# An antibody against a helical face of H-NS

A glutamate sits midway along a helical face of the H-NS histone family protein from Acinetobacter baumannii, with hydrophobic side chains beside it and more acids on either side. Our binder, an antibody Fv, lies across this face. All structures and outcomes here are computed from predicted interfaces, not measured.

Target: MSLDAAKEQVQELSINDLLDLQLFIDEVIQVKKDEAINDAIKPLQELADKLHISLDEILGKNKPKRSGGRTPKSELKVTHRSKTNPELVWSGRGNRPKWLRDELEKGANLDDFKV

Starting binder: VH: QVQLTESGPGLVAPSQSLSITCTVSGFSLTSSLIHWVRQPPGKGLEWLVVITGPDYAAYNSALKSRLSISKDNSKSQVFLKMNSLQTDDTAMYYCARSYGFGYWGQGTTLTVSS VL: DIELTQSPATLSVTPGDSVSLSCRASQSVGNRLHWYQQKSHESPRLLIKYASTLESGIPSRFSGSGSGTDFTLSINSVETEDFGMYFCQQRNKLPYTFGGGTKLEIK

In silico complex, binder last:
């Protein structure tokens, strides 16, 4: 369907249908943006995995912060911790870190790592 | 007219996989977006995933590694699969139609317990 | 993720009272803020879309206002069927997120 054809059809809709279509369009835009970003990032994530570095490091986002300027407030709340390396932690928020995904893939339970 | 109905296994052991189905009527999956939302007992709502008419999907990043969504337009069914279940996945699971989330299913309870 | 903070957590009122429920976003969501009612053992019910547009079939005693980060759901002359949980939801940025809810209960 061309944009001009869509514009013609849209003008025939009721006010309520137009408001519903606005929500629909907003959602489609969000999903398409998410897909496009994921497609663009996928090869960079694969490279990061091969090099054993973070995606942020490849993108230059993980710049050094001012040394000595961080207080305990910059620490995330720890809800999970590795049994083999106590420096490997997770806040319970966001994507599960690789150390945890690997353990779960091996058959461990998430509760095994709760602190 | 417009109806969504979830069905699932009810009780599942930790580390296993979940498959739940949303069956819809009164509208077409080809022109609609379907969302999954869950609610742990006594807690708030968590958005999980959306699937579009042409099968594009966007996932909650916190769960992305464990979720997959698919559908069968001819059967009017949407399928949610979740791997590596843990006790904190215990919740009511809802499917909802995209337009303002004005249409929700009744929900299906999942309990993850040994 | 955009965090939505609802206040108060609980609101105890007598039928006939008028009330306002607050939802605050951690960053601007424009007008892409929606309100739901959930009664015990029921699915959420959409009340307000786009901050202020009343969903079809919802009584006019419900209204919404606000934009950006501060939003209000108002109920003019609460009726007995209005008691339950109220949630706000943002759909400005994935992942879509919900507020923690406000419980409206009888005094």
């Amino acid at each position: 369907m061309s944009l001009d054809a869509a514009k013609e059809q849209v003008q025939e809709l009721s006010i309520n249908d137009l408001l519903d279509l606005q929500l629909f369009i907003d959602e489609v835009i969000q999903v398409k943006k998410d897909e496009a970003i994921n497609d663009a990032i996928k090869p960079l994530q694969e490279l990061a995995d091969k090099l054993h570095i973070s995606l942020d490091e490849i993108l230059g986002k993980n710049k050094p912060k001012r040394s000595g300027g961080r207080t305990p407030k910059s620490e995330l709340k720890v809800t999970h911790r590795s049994k083999t390396n106590p420096e490997l932690v997770w806040s319970g928020r966001g994507n599960r870190p690789k150390w945890l995904r690997d353990e779960l893939e091996k058959g461990a339970n998430l509760d095994d790592f709760k602190v | 007219q417009v109806q969504l109905t979830e069905s699932g296994p009810g009780l599942v052991a930790p580390s296993q996989s979940l498959s739940i189905t949303c069956t819809v009527s009164g509208f077409s999956l080809t022109s609609s977006l379907i969302h999954w939302v869950r609610q742990p007992p006594g807690k708030g709502l968590e958005w999980l995933v959306v699937i579009t008419g042409p099968d594009y999907a966007a996932y909650n990043s916190a769960l992305k590694s464990r979720l997959s969504i698919s559908k069968d337009n001819s059967k009017s069914q949407v399928f949610l699969k979740m791997n590596s279940l843990q006790t904190d996945d215990t919740a009511m699971y809802y499917c909802a139609r995209s337009y303002g989330f004005g249409y929700w299913g009744q929900g299906t309870t999942l309990t993850v317990s040994s | 993720d955009i965090e939505l903070t609802q206040s108060p957590a609980t609101l105890s009122v007598t039928p006939g009272d008028s009330v306002s429920l607050s939802c605050r976003a951690s960053q601007s969501v424009g007008n892409r803020l929606h309100w739901y009612q959930q009664k015990s053992h029921e699915s959420p019910r959409l009340l307000i879309k786009y901050a202020s547009t009343l969903e079809s079939g919802i009584p006019s005693r419900f209204s919404g206002s606000g934009s950006g980060t501060d939003f209000t759901l108002s109920i003019n002359s609460v009726e007995t069927e209005d008691f339950g949980m109220y949630f706000c939801q943002q759909r400005n940025k994935l992942p879509y997120t919900f507020g923690g809810g406000t419980k409206l209960e009888i005094k």

Numbering is sequential along each chain. Binder residues are marked heavy or light, and unmarked residues are the target's. Initially, heavy H35 and light R91 engage the central glutamate, E27, while heavy L33 rests on F24, E27 and V28. Each mutant is built on, and compared with, the baseline, the best design so far.

## The loops around Q30, V31 and D34

We begin with heavy A57T, heavy Y99G and light L94F. The alanine grazes V31 and D34, the tyrosine lies on F24, and the leucine on Q30 and D34. The predicted association is essentially unaltered. Phenylalanine adds V31 while glycine gives up F24, so gain and loss may cancel.

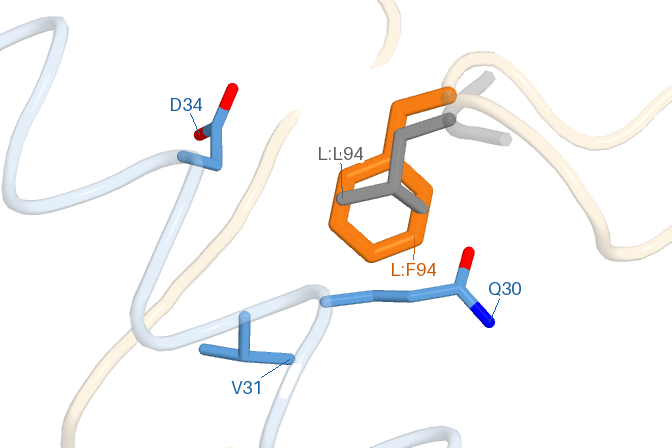
Light L94F beside Q30, V31 and D34, with the old side chain gray, the new one orange and target residues blue. Throughout, dashed lines are the polar contacts of just the one model drawn; a bond that most other predictions lack is treated as absent in the text.

Heavy S31Y and heavy Y56I replace a serine brushing F24 and a tyrosine against E35. This mutant is expected to bind about as avidly as the baseline. Isoleucine reaches V31 as well as E35, but the new tyrosine still only brushes F24.

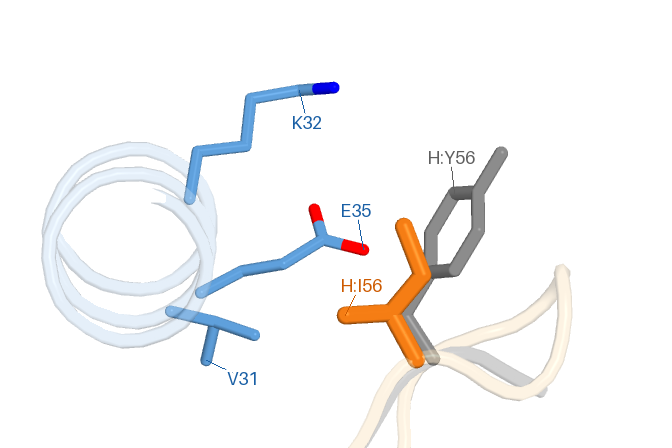
Heavy Y56I with V31, K32 and E35.

Heavy Y59Q and light R32T remove a faint contact with D34 and a salt bridge to D26. The mutant is predicted to bind about the same. Neither new residue holds a steady contact, suggesting that this bridge is dispensable or that new CDR-L3 contacts with Q30 compensate.

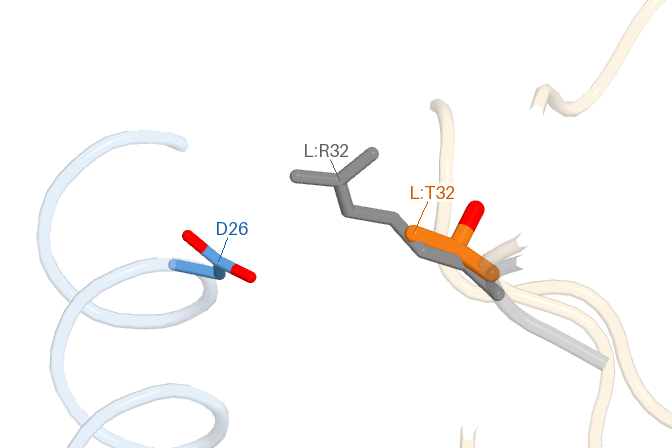
Light R32T near D26.

Light R91Y replaces the arginine paired with E27, and light L94F the leucine on Q30 and D34. The computed outcome is no clear change. Tyrosine settles on L23 and phenylalanine on Q30 and V31, perhaps offsetting the lost salt bridge. The starting design remains the baseline.

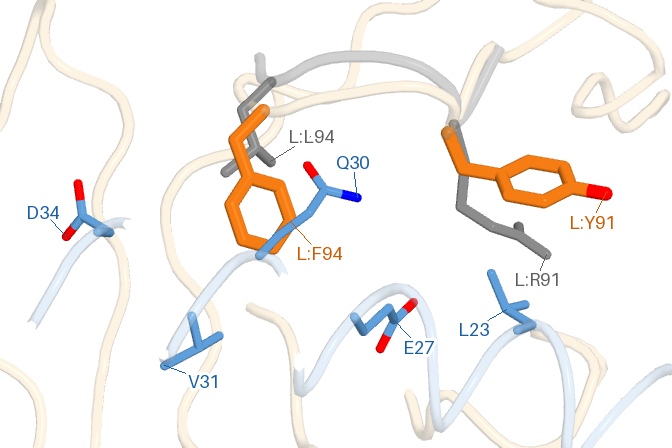
Light L94F and light R91Y among L23, E27, Q30, V31 and D34.

## The center of the site, F24 and E27

Heavy Y56I and heavy Y99G now come together, removing the tyrosines on E35 and F24. With this pair, predicted binding goes up, and the mutant becomes the baseline. Isoleucine again adds V31, a natural hydrophobic partner, and glycine lies lightly along the helix from D20 to E27, perhaps letting CDR-H3 approach more closely. Both appeared earlier in neutral mutants, so neither earns sole credit.

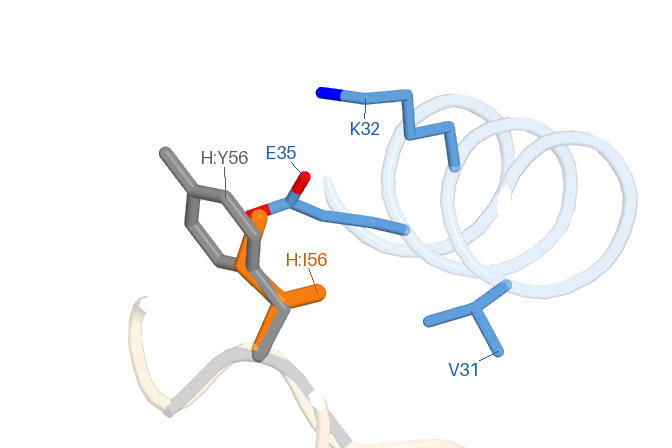
Heavy Y56I alongside V31, K32 and E35.

Heavy L33F, heavy I56N and heavy G99Y alter the leucine on F24, E27 and V28, the isoleucine on V31 and E35, and the glycine skimming the helix. The modelled association weakens. Phenylalanine reaches V31 and tyrosine covers L23 and F24, but asparagine trades V31 for a hydrogen bond to E35. Added bulk may spoil the fit, since heavy A58 also leaves V31.

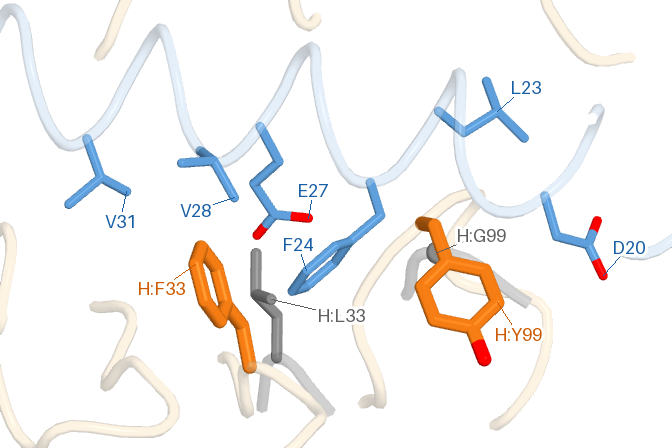
Heavy L33F and heavy G99Y with L23, F24, E27, V28 and V31.

Heavy S98G and light R91Q take away a hydrogen bond and a salt bridge to E27. The mutant is expected to bind more avidly than the baseline, and both substitutions are kept. Glutamine hydrogen-bonds to E27, as does the backbone of heavy G100, while light Q91 and light Y96 bond to Q30. Well-placed neutral donors can apparently stand in for a positive charge.

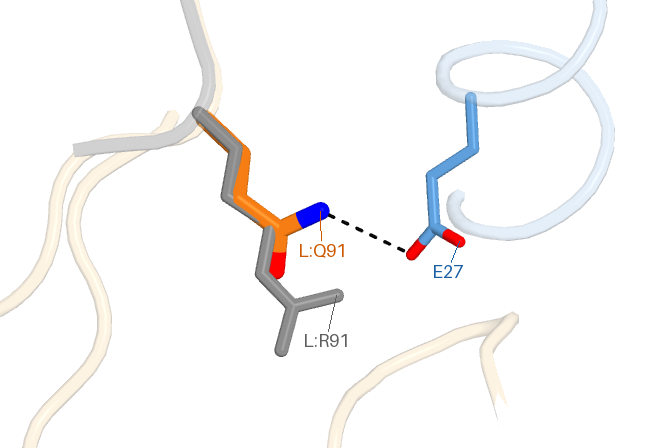
Light R91Q beside E27.

Next come heavy L33F, heavy A58S and light T53S, at residues touching F24, E27 and V28, touching V31 and D34, and grazing L19, respectively. The mutant is predicted to bind worse. Heavy S58 bonds to D34, but the recently gained bonds from heavy G100 to E27 and from CDR-L3 to Q30 disappear. Phenylalanine finds no new partner and may disturb its neighbors.

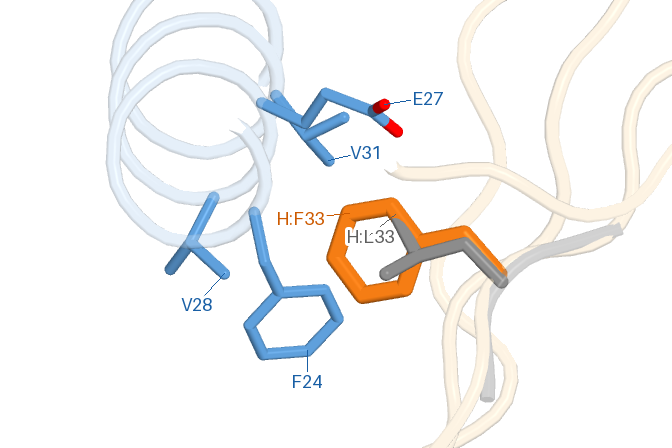
Heavy L33F against F24, E27, V28 and V31.

Heavy G98L and heavy G99H replace glycines that graze E27 and bond to it through the backbone, while light L94M changes the leucine on Q30 and D34. The predicted outcome is a decline. Heavy L98 finds no steady partner, histidine presses on L23 and E27 without the backbone bond, and methionine swaps D34 for V31. The loop plausibly lacks room here.

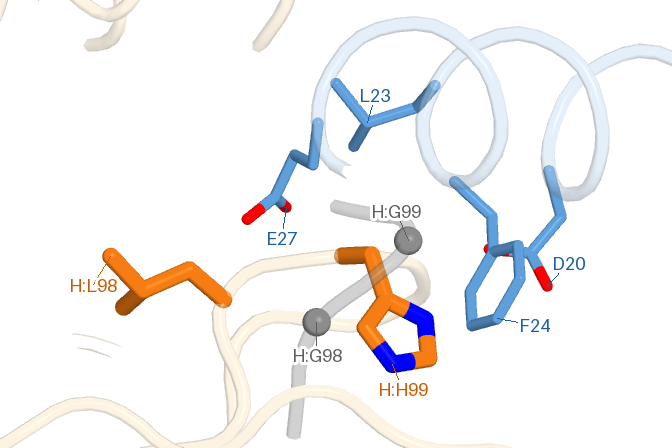
Heavy G99H and heavy G98L near D20, L23, F24 and E27.

## The acidic residues along the helix

Light R32G and light K49E replace the salt-bridge partners of D26 and D20; the lysine also touches L23. With both applied, computed binding drops sharply. The model cannot place the binder reliably, so the new contacts are unknown. Since losing the arginine was tolerated before, repulsion between the new glutamate and D20 is the likelier cause.

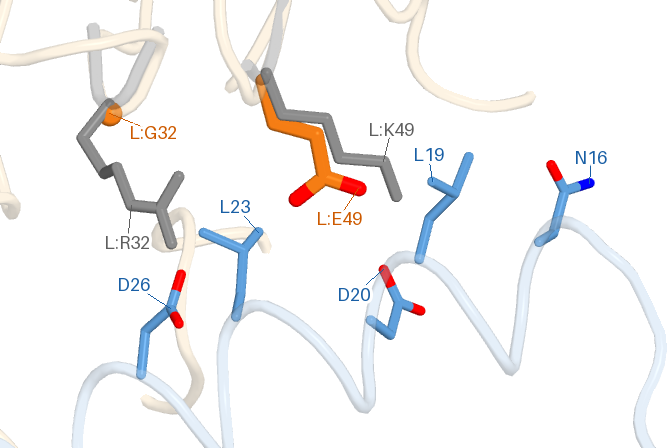
Light K49E and light R32G with L19, D20, L23 and D26.

Heavy G99I and light L94S change the glycine bonded to E27 and the leucine on Q30 and D34. The predicted association weakens greatly. No trustworthy complex emerges, so we can only guess that branched isoleucine crowds the loop while serine covers too little of the helix.

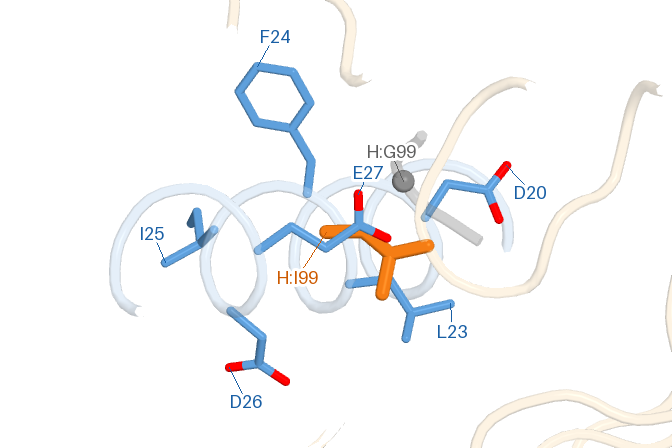
Heavy G99I near D20, L23, F24 and E27.

Heavy G99A and heavy G100D alter glycines whose backbones bond to E27, and light Y96F removes a hydroxyl bonded to Q30. The mutant is expected to bind less avidly. Alanine and phenylalanine make packing contacts in place of those bonds, and the aspartate lands near D20, where like charges presumably repel.

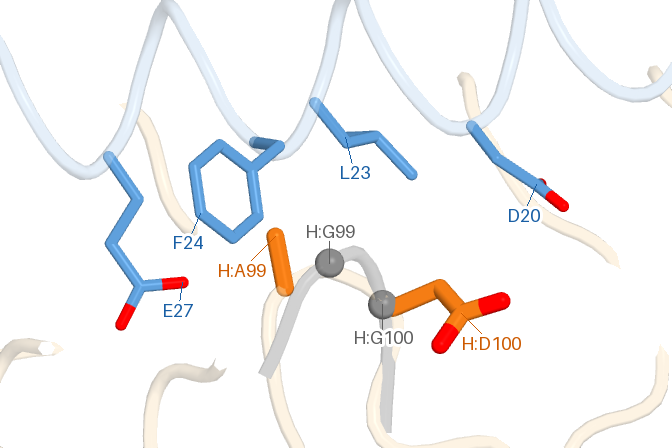
Heavy G99A and heavy G100D with D20, L23, F24 and E27.

Heavy A58S, heavy F101G and light L94Y replace the alanine on V31 and D34, a phenylalanine scarcely reaching E27, and the leucine on Q30 and D34. The mutant is predicted to bind better and becomes the baseline. Serine bonds to D34, and tyrosine keeps the leucine's contacts while bonding to the V31 backbone. Heavy G100 turns from E27 to join heavy G101 in backbone bonds with D20, suggesting that the slimmer loop lies closer. Heavy A58S also featured in a mutant predicted to be weaker, and the individual contributions remain unresolved.

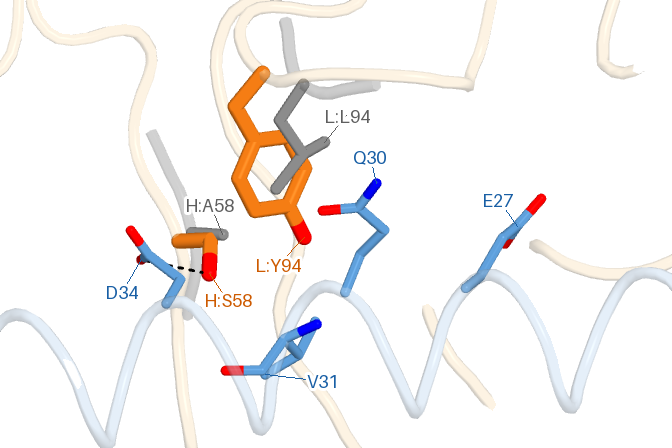
Light L94Y and heavy A58S around E27, Q30, V31 and D34.

## CDR-H3 and the loops that flank it

Light Y50H replaces the tyrosine on Q22, L23 and D26, and light E55P removes an acid near D20. The modelled outcome is a decline. Histidine shifts toward L19, abandoning Q22 and D26, and the CDR-H3 bonds to D20 vanish. These losses seem to outweigh any relief from repulsion.

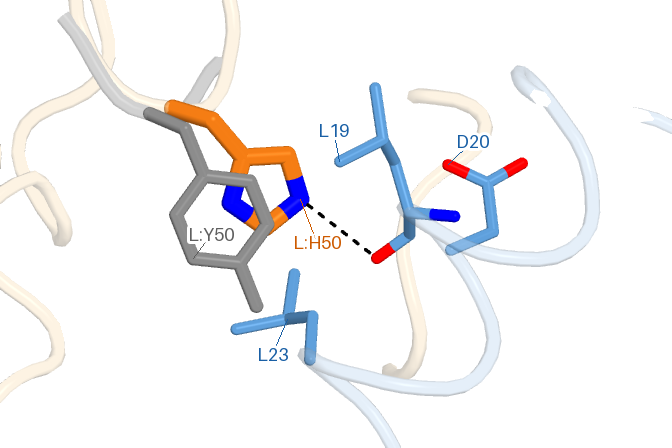
Light Y50H with L19, D20 and L23.

Heavy G99Y changes the glycine bonded to E27, and light Y96K a tyrosine now only skimming E27 and Q30. Predicted binding goes down steeply. Lysine forms a salt bridge with E27, and the new tyrosine keeps the backbone bond while covering D20, L23 and F24. Yet the neighboring glycines release D20, as though the ring props the loop away.

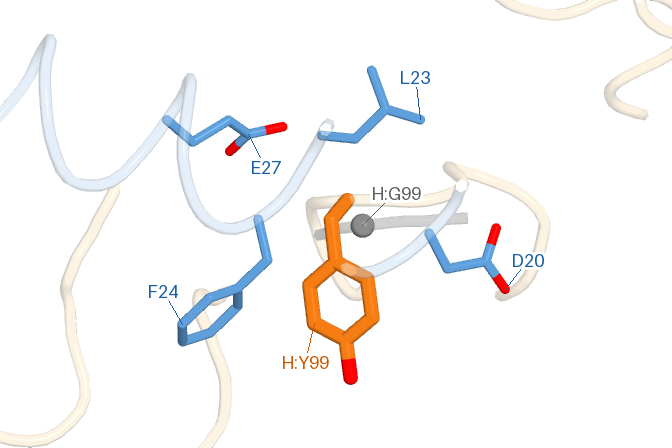
Heavy G99Y against D20, L23, F24 and E27.

Heavy I56V trims the residue on V31 and E35, and light Y94P replaces the tyrosine spanning Q30, V31 and D34. The computed association weakens. Valine keeps both partners, whereas proline hardly reaches Q30, making it the likelier culprit. The distant CDR-H3 bonds to D20 are also lost.

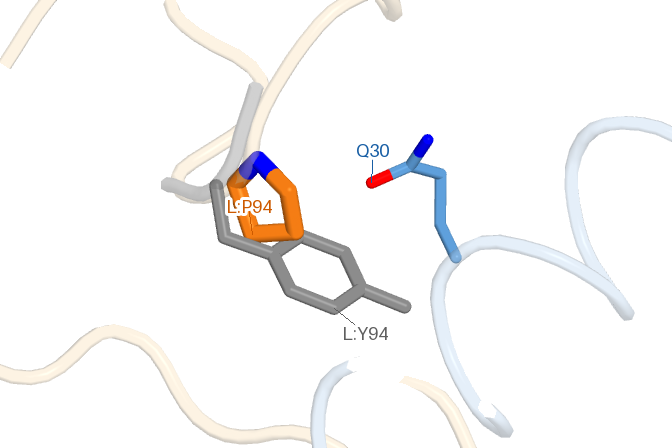
Light Y94P near Q30.

Heavy S58M replaces the serine bonded to D34, and light Y96R the tyrosine skimming E27 and Q30. The mutant is expected to bind less avidly. Methionine spreads over Q30, V31 and D34 and arginine pairs with E27, but the serine's bond is gone and light Y94 loses its hold on D34 and the V31 backbone. Methionine may be competing for that space.

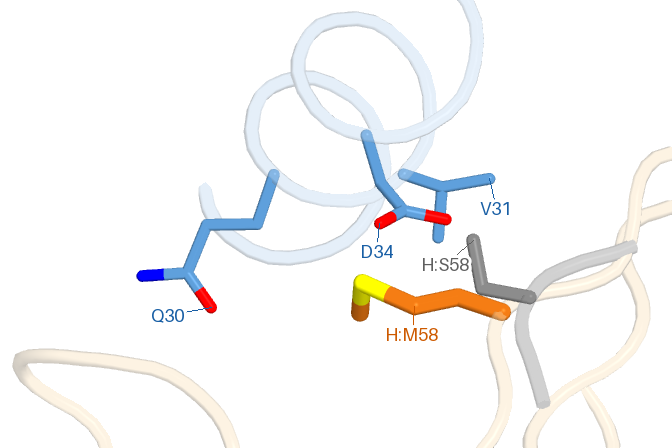
Heavy S58M with Q30, V31 and D34.

Heavy G100R and heavy G101I replace the glycines whose backbones bond to D20. The mutant is predicted to bind far worse. Arginine makes a salt bridge with D20, but isoleucine merely grazes E27 and both backbone bonds disappear. Charge pairing seems a poor substitute for close backbone approach.

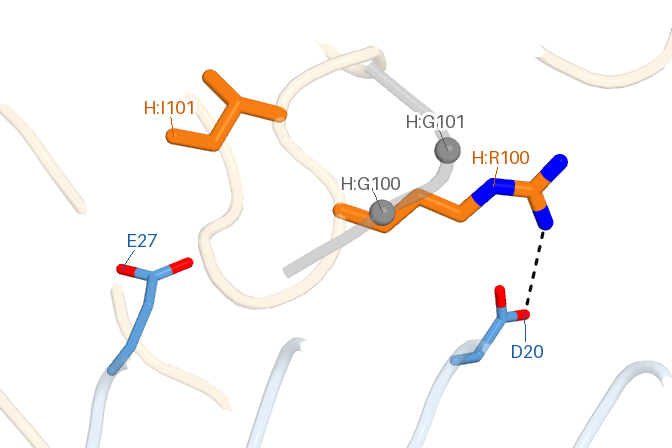
Heavy G100R and heavy G101I near D20 and E27.

## What the site asks of a binder

The best design carries heavy Y56I, A58S, S98G, Y99G and F101G with light R91Q and L94Y. It is predicted to bind far better than the start, with a confidently modelled interface.

Final binder: VH: QVQLTESGPGLVAPSQSLSITCTVSGFSLTSSLIHWVRQPPGKGLEWLVVITGPDIASYNSALKSRLSISKDNSKSQVFLKMNSLQTDDTAMYYCARGGGGGYWGQGTTLTVSS VL: DIELTQSPATLSVTPGDSVSLSCRASQSVGNRLHWYQQKSHESPRLLIKYASTLESGIPSRFSGSGSGTDFTLSINSVETEDFGMYFCQQQNKYPYTFGGGTKLEIK

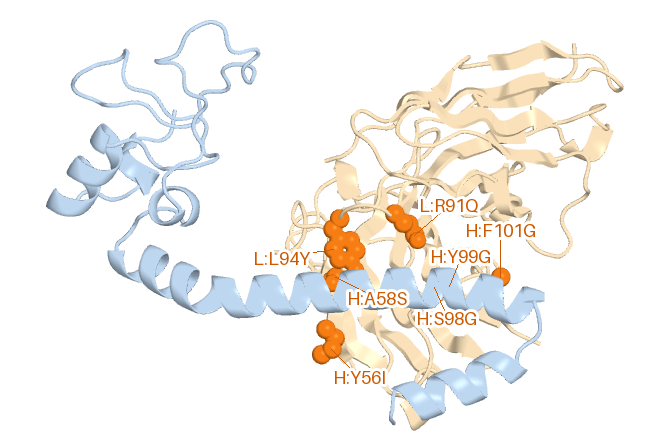
The final complex, with the target pale blue, the binder pale orange and side chains that differ from the start as orange spheres.

Although substitutions were always tested in groups, the predictions favor a recognizable pattern. CDR-H3 does best with glycines at heavy 98 to 101, offering backbone to E27 and D20. E27 also takes neutral hydrogen bonds from heavy H35 and light Q91, while D20 pairs with light K49.

Aliphatic heavy L33 and heavy I56 suit the hydrophobic strip of F24, V28 and V31, and a small hydroxyl at heavy 58 suits D34. Tyrosines at light 50 and light 94 combine packing with hydrogen bonding, the first around Q22, L23 and D26, the second around Q30, V31 and D34.

The predictions disfavor side chains on that glycine stretch, phenylalanine at heavy 33, serine or proline at light 94, and new acids near D20. Despite the acidic surface, they also give no support to adding positive charge at light 96 or heavy 100 merely to gain a salt bridge.